# Mutating a minibinder against a halobacterial AIG2-like protein

Target sequence: MDVFVYGTLTDHATATAVLDTYEYRGAAELVGLHRLDGRYPTLSPGGKTAGRILRTPDIEALDEYEGVDRGLYVRIAVPLASADESVECYVGDPDALGAPIEWPGEGDFERRVRAYCTEAGVVVRRPPE

Starting binder sequence: QMSRKQRILRRLSQIFDRLIRSGGDDAEAQAEEYLSEDDGLSSDEEEEVRRLLREALRNGMFN

Structure prediction before any mutation:
Amino acid sequence: MDVFVYGTLTDHATATAVLDTYEYRGAAELVGLHRLDGRYPTLSPGGKTAGRILRTPDIEALDEYEGVDRGLYVRIAVPLASADESVECYVGDPDALGAPIEWPGEGDFERRVRAYCTEAGVVVRRPPE
Amino acid sequence: QMSRKQRILRRLSQIFDRLIRSGGDDAEAQAEEYLSEDDGLSSDEEEEVRRLLREALRNGMFN
Repeated sequence: MDVFVYGTLTDHATATAVLDTYEYRGAAELVGLHRLDGRYPTLSPGGKTAGRILRTPDIEALDEYEGVDRGLYVRIAVPLASADESVECYVGDPDALGAPIEWPGEGDFERRVRAYCTEAGVVVRRPPE
Repeated sequence: QMSRKQRILRRLSQIFDRLIRSGGDDAEAQAEEYLSEDDGLSSDEEEEVRRLLREALRNGMFN
């Protein structure tokens, strides 16, 4: 499973501590969401974020690290540009993280994130050579 | 049976959850307080949790 990472998981030492098996697949850019810095960084609508693609079979370890079951981050699929593939991306819930971010729409946070990503055409792309 | 990595990750996740919910101004001091609690980890495992936690707090990070 391929994951777009933009924080501590871009660091080899952290990935080795969290995952039994992984491989970095190169630099990438998340278009349509920008990183908001803070105590616990996350993504906000608009702009773009630089990061890396991380390949691993250990998605349960990543979900534990990101606190998915604790309601801290959600994991969504984002299309990989120019490919018939997608990558996973973690997005922090602003209410859980205390971040001053408003996502459009109403109801469940994960549904609002997925709806926004579809409507705005959010994609992950590799940078030009 | 939990592996070493699973024990470290579980403990790290518990500490982050507490830090986020507490909302305090001094995350490092709060993290040290939580790390001092008996967690059933070896000294080596606790030091790895401490290292990962300090790295995350310095860089402001998950993901």

The target is a gamma-glutamylcyclotransferase AIG2-like domain-containing protein from Halobacteria, and the binder is a 63-residue minibinder. The target site includes loops carrying Y6, G7 and R39 to P41, a helix and loop spanning T16 to D20, and a stretch from E64 to Y73 that mixes charged and hydrophobic side chains.

All structures here, and all gains, losses and ties, are computational estimates rather than measurements. Each candidate is made from, and compared with, the best design so far, called the incumbent. The first incumbent is the starting binder, which has no reliable modelled position on the target. Residues belong to the binder unless marked as the target's.

## Helix 1 and the C-terminal tail

Candidate 1. Might the I20Y + N63F variant be expected to bind the target more poorly?

Prediction: Yes, poorer binding is expected. The mutations put aromatic rings in helix 1 and at the tip of the tail. The binder's placement is uncertain both before and after, so contacts cannot explain the decline.

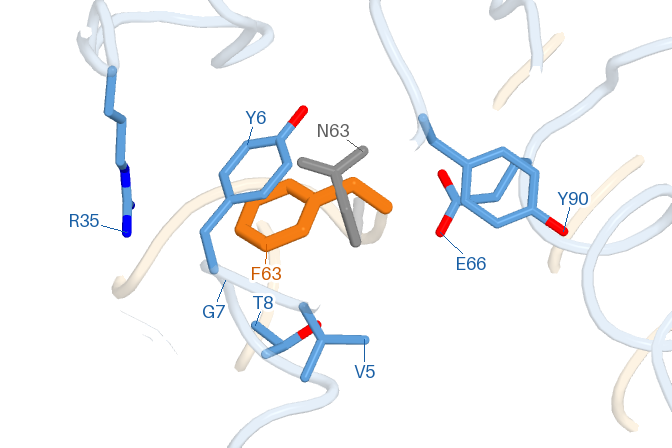
N63F with target Y6, G7, T8 and E66; close-ups show the old side chain in gray, the new one in orange and target residues in blue. Only one of the repeated predictions is pictured each time, with dashes for its possible hydrogen bonds; the text counts only contacts that most of the models share.

Candidate 2. Is this binder improved by L12I + L19K?

Prediction: It appears not; modelled binding worsens. One helix 1 leucine becomes beta-branched and another becomes positively charged. There is still no dependable pose to interpret, and the starting binder remains the incumbent.

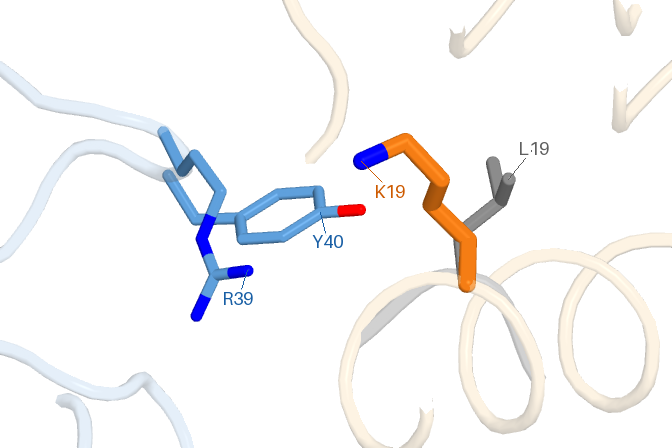
L19K with target R39 and Y40.

Candidate 3. Does I20V + N63V impair binding to the target?

Prediction: No, it improves predicted binding, and this becomes the incumbent. A defined pose emerges, with V20 against target Y40 and L97. V63 nestles among target Y6, G7, P41 and Y73, while its backbone hydrogen-bonds to target E66 and to the backbone of target Y6 and G7. Compact hydrophobic side chains plausibly suit both spots, though this pair cannot divide the credit.

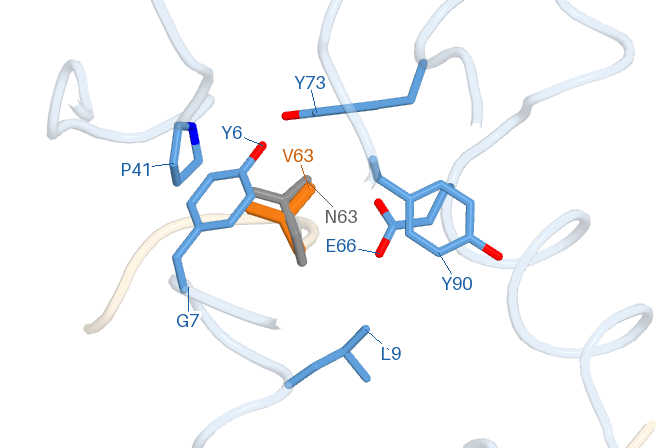
N63V with target Y6, G7, P41, E66 and Y73.

Candidate 4. Does L12V + L52Y compromise binding relative to the incumbent?

Prediction: Yes, computed binding is compromised. L12 rests on target Y65, whereas the shorter V12 finds no lasting partner. In helix 3, Y52 touches target A17 as leucine does. R10 gains a salt bridge to target E64 and M61 reaches target Y65, but L9 and S13 lose contacts with target E64, and F16 leaves target Y65. Disturbed packing around that tyrosine may explain the loss.

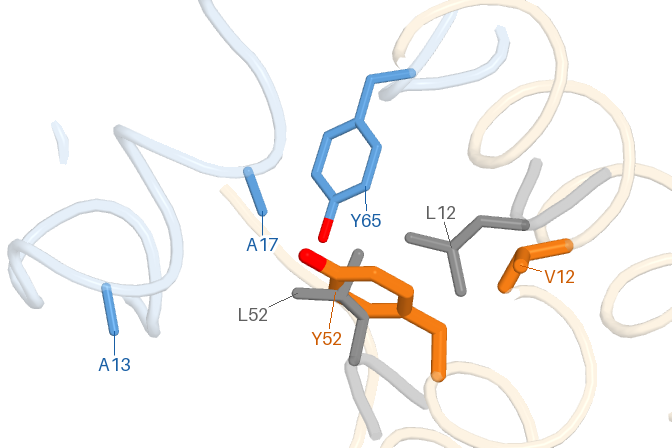
L12V + L52Y with target A13, A17 and Y65.

Candidate 5. Which bin does F16K belong in: stronger binder, weaker binder, or no change?

Prediction: Stronger binder, by a large computed margin, and the new incumbent. F16 in helix 1 lies against target Y65, while K16 hydrogen-bonds to that residue's backbone. Nearby, S13 gains a hydrogen bond to target E64, D17 a salt bridge to target R70, and V20 a contact with target L72. A flexible donor in place of a bulky ring may let the whole helix seat better.

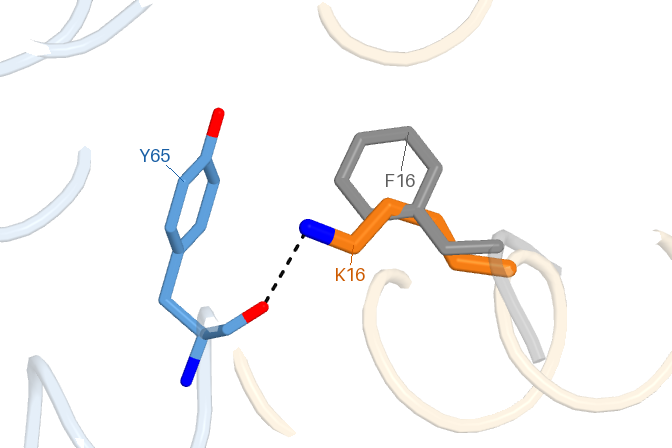
F16K with target Y65.

Candidate 6. Could V63N cost the binder some of its grip on the target?

Prediction: Yes, the modelled grip loosens greatly. Restoring asparagine preserves the backbone hydrogen bonds and adds bonds to target Y6, E66, Y73 and the backbone of target P41. However, valine's packing against target P41 and Y73 disappears. An enclosed amide must give up water, and the new bonds probably do not repay that cost. This single reversal shows that V63 matters in its own right, and it stays.

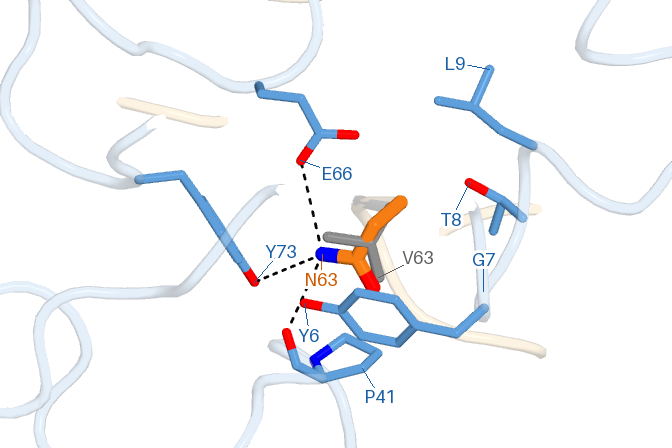
V63N with target Y6, G7, P41, E66 and Y73.

## The start of helix 1 and the face of helix 3

Candidate 7. Might the K5R + L52Y variant be expected to bind more poorly?

Prediction: Yes, far poorer binding is expected. K5 hydrogen-bonds to the backbone of target T16 and L19, lies along target A17 to L19, and forms a salt bridge with target D20. Arginine keeps the bridge but bonds to the backbone of target T16 and A17, and no longer packs against target A17 or V18. Y52 trades leucine's contact with target A17 for packing and a hydrogen bond at target Y65. Either larger side chain could be the poor fit.

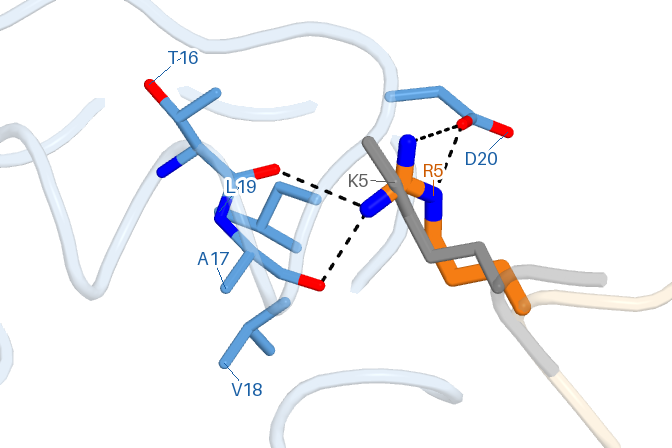
K5R with target T16 through D20.

Candidate 8. Is this binder improved by K5F + L19I + E48V?

Prediction: It appears not; computed binding worsens sharply. F5 touches target A17, L19 and D20, but a phenyl ring cannot supply lysine's salt bridge or hydrogen bonds. Positions 19 and 48 only graze the target before and after. Elsewhere, the G24 backbone gains a bond to target R39, while S13 loses bonds to target E64 and R70. Removing lysine is the likeliest cause, though it is not isolated.

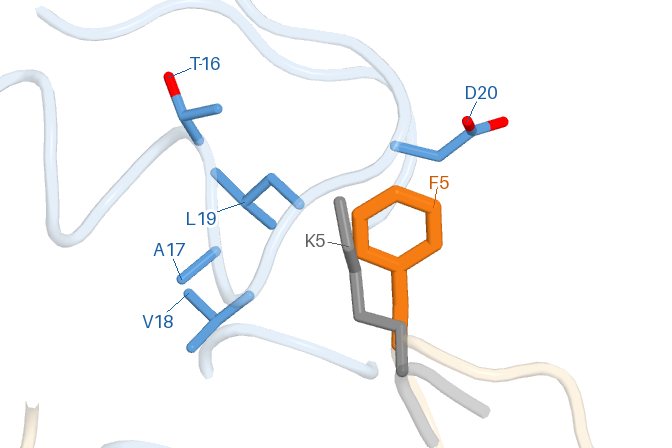
K5F with target T16 through D20.

Candidate 9. Does L9W impair binding to the target?

Prediction: Yes, modelled binding is severely impaired. L9 fits among target V18, A61, E64 and Y65, and with tryptophan there the binder can no longer be placed reliably. The space probably accommodates leucine but not a rigid double ring.

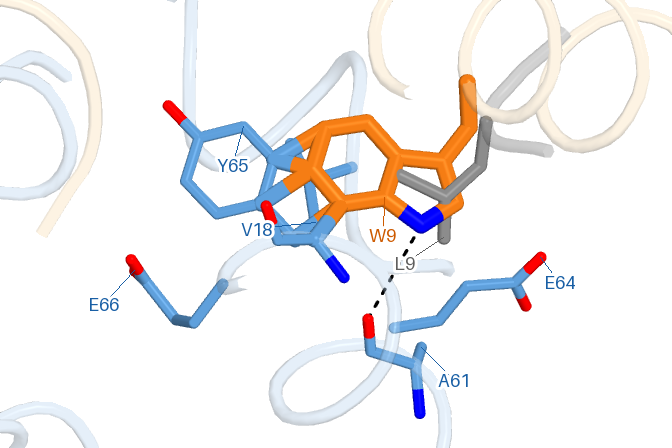
L9W with target V18, A61, E64 and Y65.

Candidate 10. Does R4F + Q14E + A56N compromise binding relative to the incumbent?

Prediction: No, it is a predicted improvement, and all three mutations are carried forward. A56 in helix 3 has no stable partner, whereas the longer, polar N56 hydrogen-bonds to target Y65. Position 4 makes no persistent contact in either form, and position 14 only brushes target R70. The gain comes despite L9 losing its packing, and S13 a hydrogen bond, with target E64. N56 offers the most direct explanation, but the other mutations may contribute.

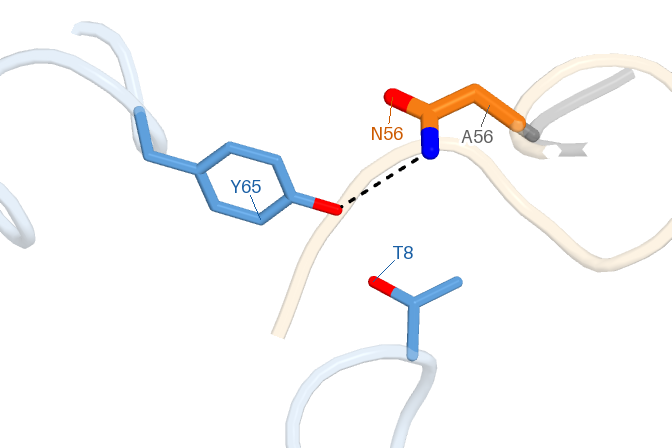
A56N with target T8 and Y65.

## The tail and the surface around target Y65 and R70

Candidate 11. Is N56R + F62I best sorted as a stronger binder, a weaker binder, or no change?

Prediction: A much weaker binder in the model. F62 sits among target Y40, E66, L72 and Y73, with its backbone bonded to target T8. I62 instead lies against target R39 and Y40 and takes over M61's backbone bond to target R39, while M61 moves to target G7, T8 and P41. R56 leaves target Y65 for target T14, and D17 loses its salt bridge. The ring may be what holds the tail in register, although arginine could also drive the shift.

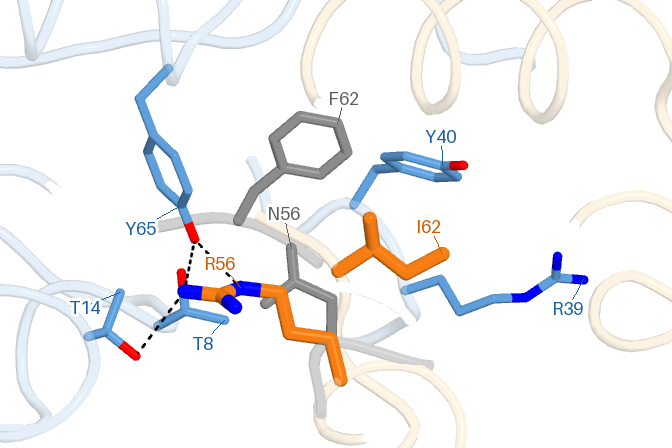
N56R + F62I with target T8, T14, R39, Y40 and Y65, the old binder overlaid on the new pose.

Candidate 12. Could R21I + V63M cost the binder some of its grip?

Prediction: Yes, the computed grip loosens drastically, and no trustworthy pose remains. Isoleucine cannot reproduce the hydrogen bond from R21 in helix 1 to the backbone of target R70, and methionine may be too long for valine's niche. Their effects cannot be separated.

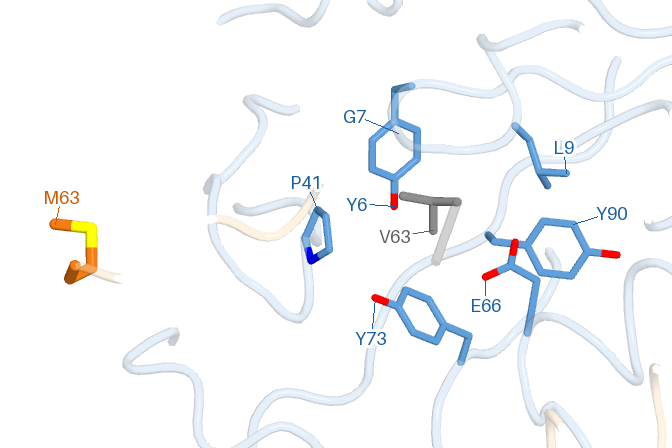
V63M with target Y6, G7, P41 and Y73, the variant overlaid on the earlier design's pose.

Candidate 13. Might R21E be expected to bind the target more poorly?

Prediction: Yes, much poorer binding is expected. Arginine can donate a hydrogen bond to the backbone carbonyl of target R70, but charged glutamate cannot, and it finds no other stable contact. K16 also loses its bond to target Y65, V20 leaves target L72, and S13 swaps packing for a hydrogen bond at target E64. R21 thus seems to help hold the helix in place.

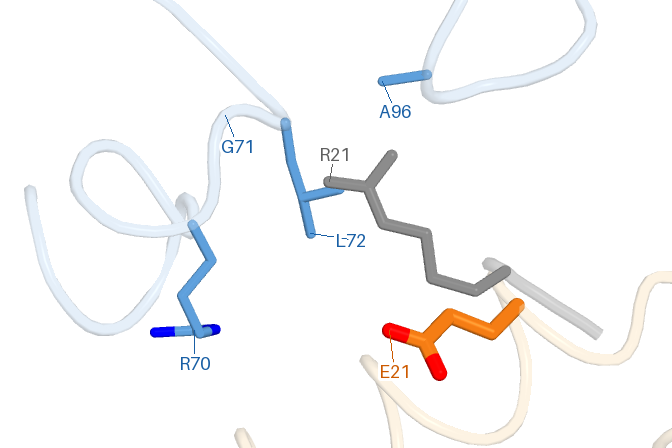
R21E with target R70, G71, L72 and A96.

Candidate 14. Is this binder improved by S13D + E14M + N59L?

Prediction: It appears not; predicted binding worsens greatly, and the pose becomes uncertain. S13 sits against target E64, hydrogen-bonding to its backbone and to target R70, while E14 and N59 hardly reach the target. Repulsion between aspartate and target E64 is a reasonable suspect, though it is not tested alone.

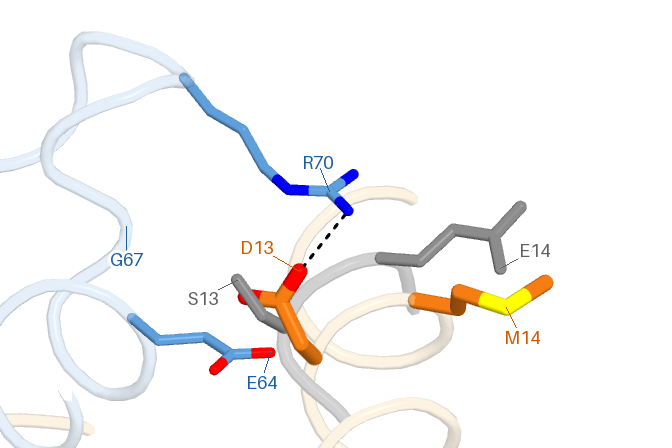
S13D + E14M with target E64, G67 and R70.

Candidate 15. Does L52N impair binding to the target?

Prediction: Yes, computed binding is badly impaired. L52 in helix 3 leans on target A17, which asparagine scarcely touches. Although L9 regains contact with target E64, L12 loses its packing and N56 its hydrogen bond at target Y65. Leucine's modest hydrophobic contact may therefore help position both helices.

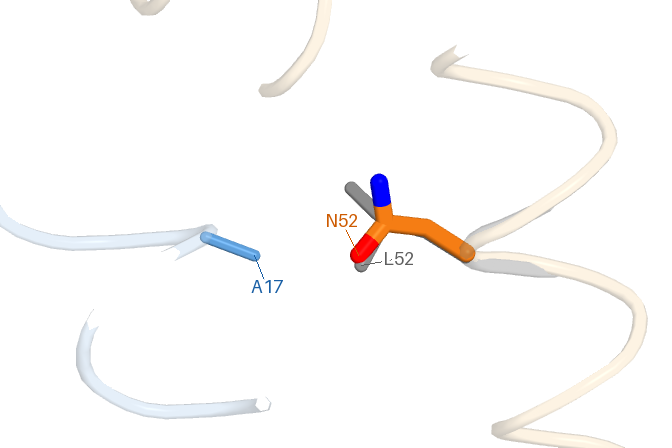
L52N with target A17.

Candidate 16. Does L12V + D17L + V20N compromise binding relative to the incumbent?

Prediction: Yes, heavily in the model, which no longer yields a reliable pose. The mutations shorten the side chain resting on target Y65, remove the charge paired with target R70, and put an amide where valine meets target Y40, L72 and L97. Any of these helix 1 changes could contribute.

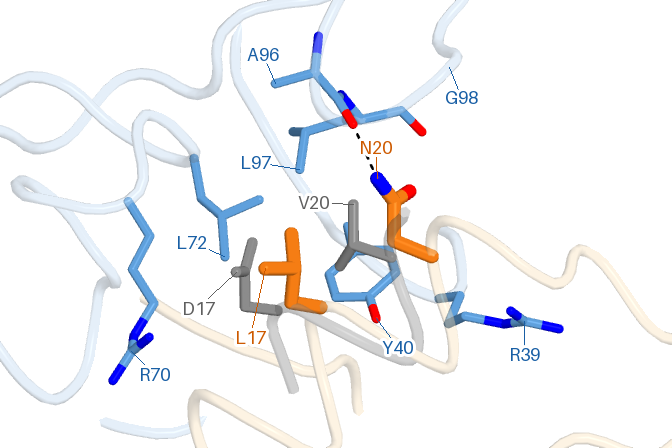
D17L + V20N with target Y40, R70, L72 and L97.

Candidate 17. Which bin suits R21K + E48H: stronger binder, weaker binder, or no change?

Prediction: Essentially no change in expected binding, so the incumbent stays. K21 preserves the hydrogen bond to the backbone of target R70, suggesting that either positively charged donor can serve. H48 in helix 3 gives up only a glancing contact with target A17.

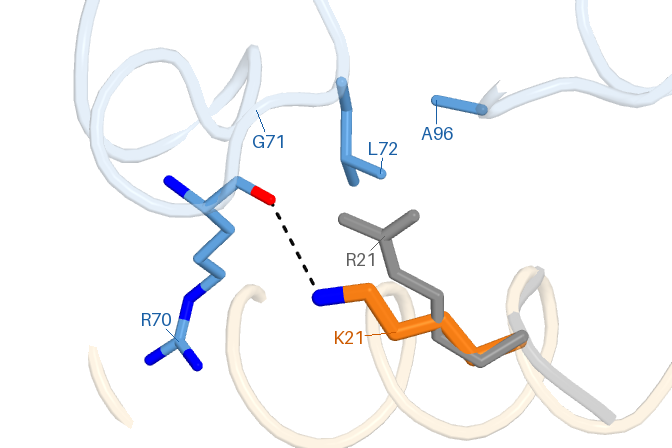
R21K with target R70, G71, L72 and A96.

## The whole interface

The best design is candidate 10, which is predicted to bind far better than the start. It carries R4F + Q14E + F16K + I20V + A56N + N63V.

Final binder sequence: QMSFKQRILRRLSEIKDRLVRSGGDDAEAQAEEYLSEDDGLSSDEEEEVRRLLRENLRNGMFV

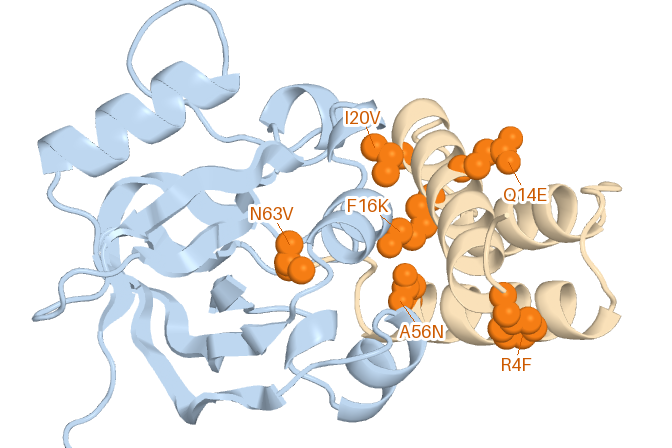
The final complex, with the target in pale blue, the binder in pale orange and side chains that differ from the start as orange spheres.

Along helix 1, the predictions favor moderately sized hydrophobic side chains: L9 and L12 beside target Y65, and V20 against target Y40, L72 and L97. Polar residues flank them, with K5 at target D20, a small neutral S13 by target E64, and D17 at target R70. K16 and an arginine or lysine at position 21 donate hydrogen bonds to the target backbone. On helix 3, the predictions favor L52 at target A17 and, less certainly, N56 at target Y65. The tail bonds to the target's loops through its backbone, with M61, an aromatic F62 and a compact nonpolar V63 supplying the packing.

Single mutations argue most clearly against bulky rings at positions 9 and 16, an acid at 21, and a polar amide at 52 or 63. Combined mutations also caution against replacing K5 or F62, shortening L12, placing an acid at 13 or enlarging L52 to tyrosine. Where a small hydrophobic side chain already fits, the predictions favor keeping its packing over adding hydrogen bonds.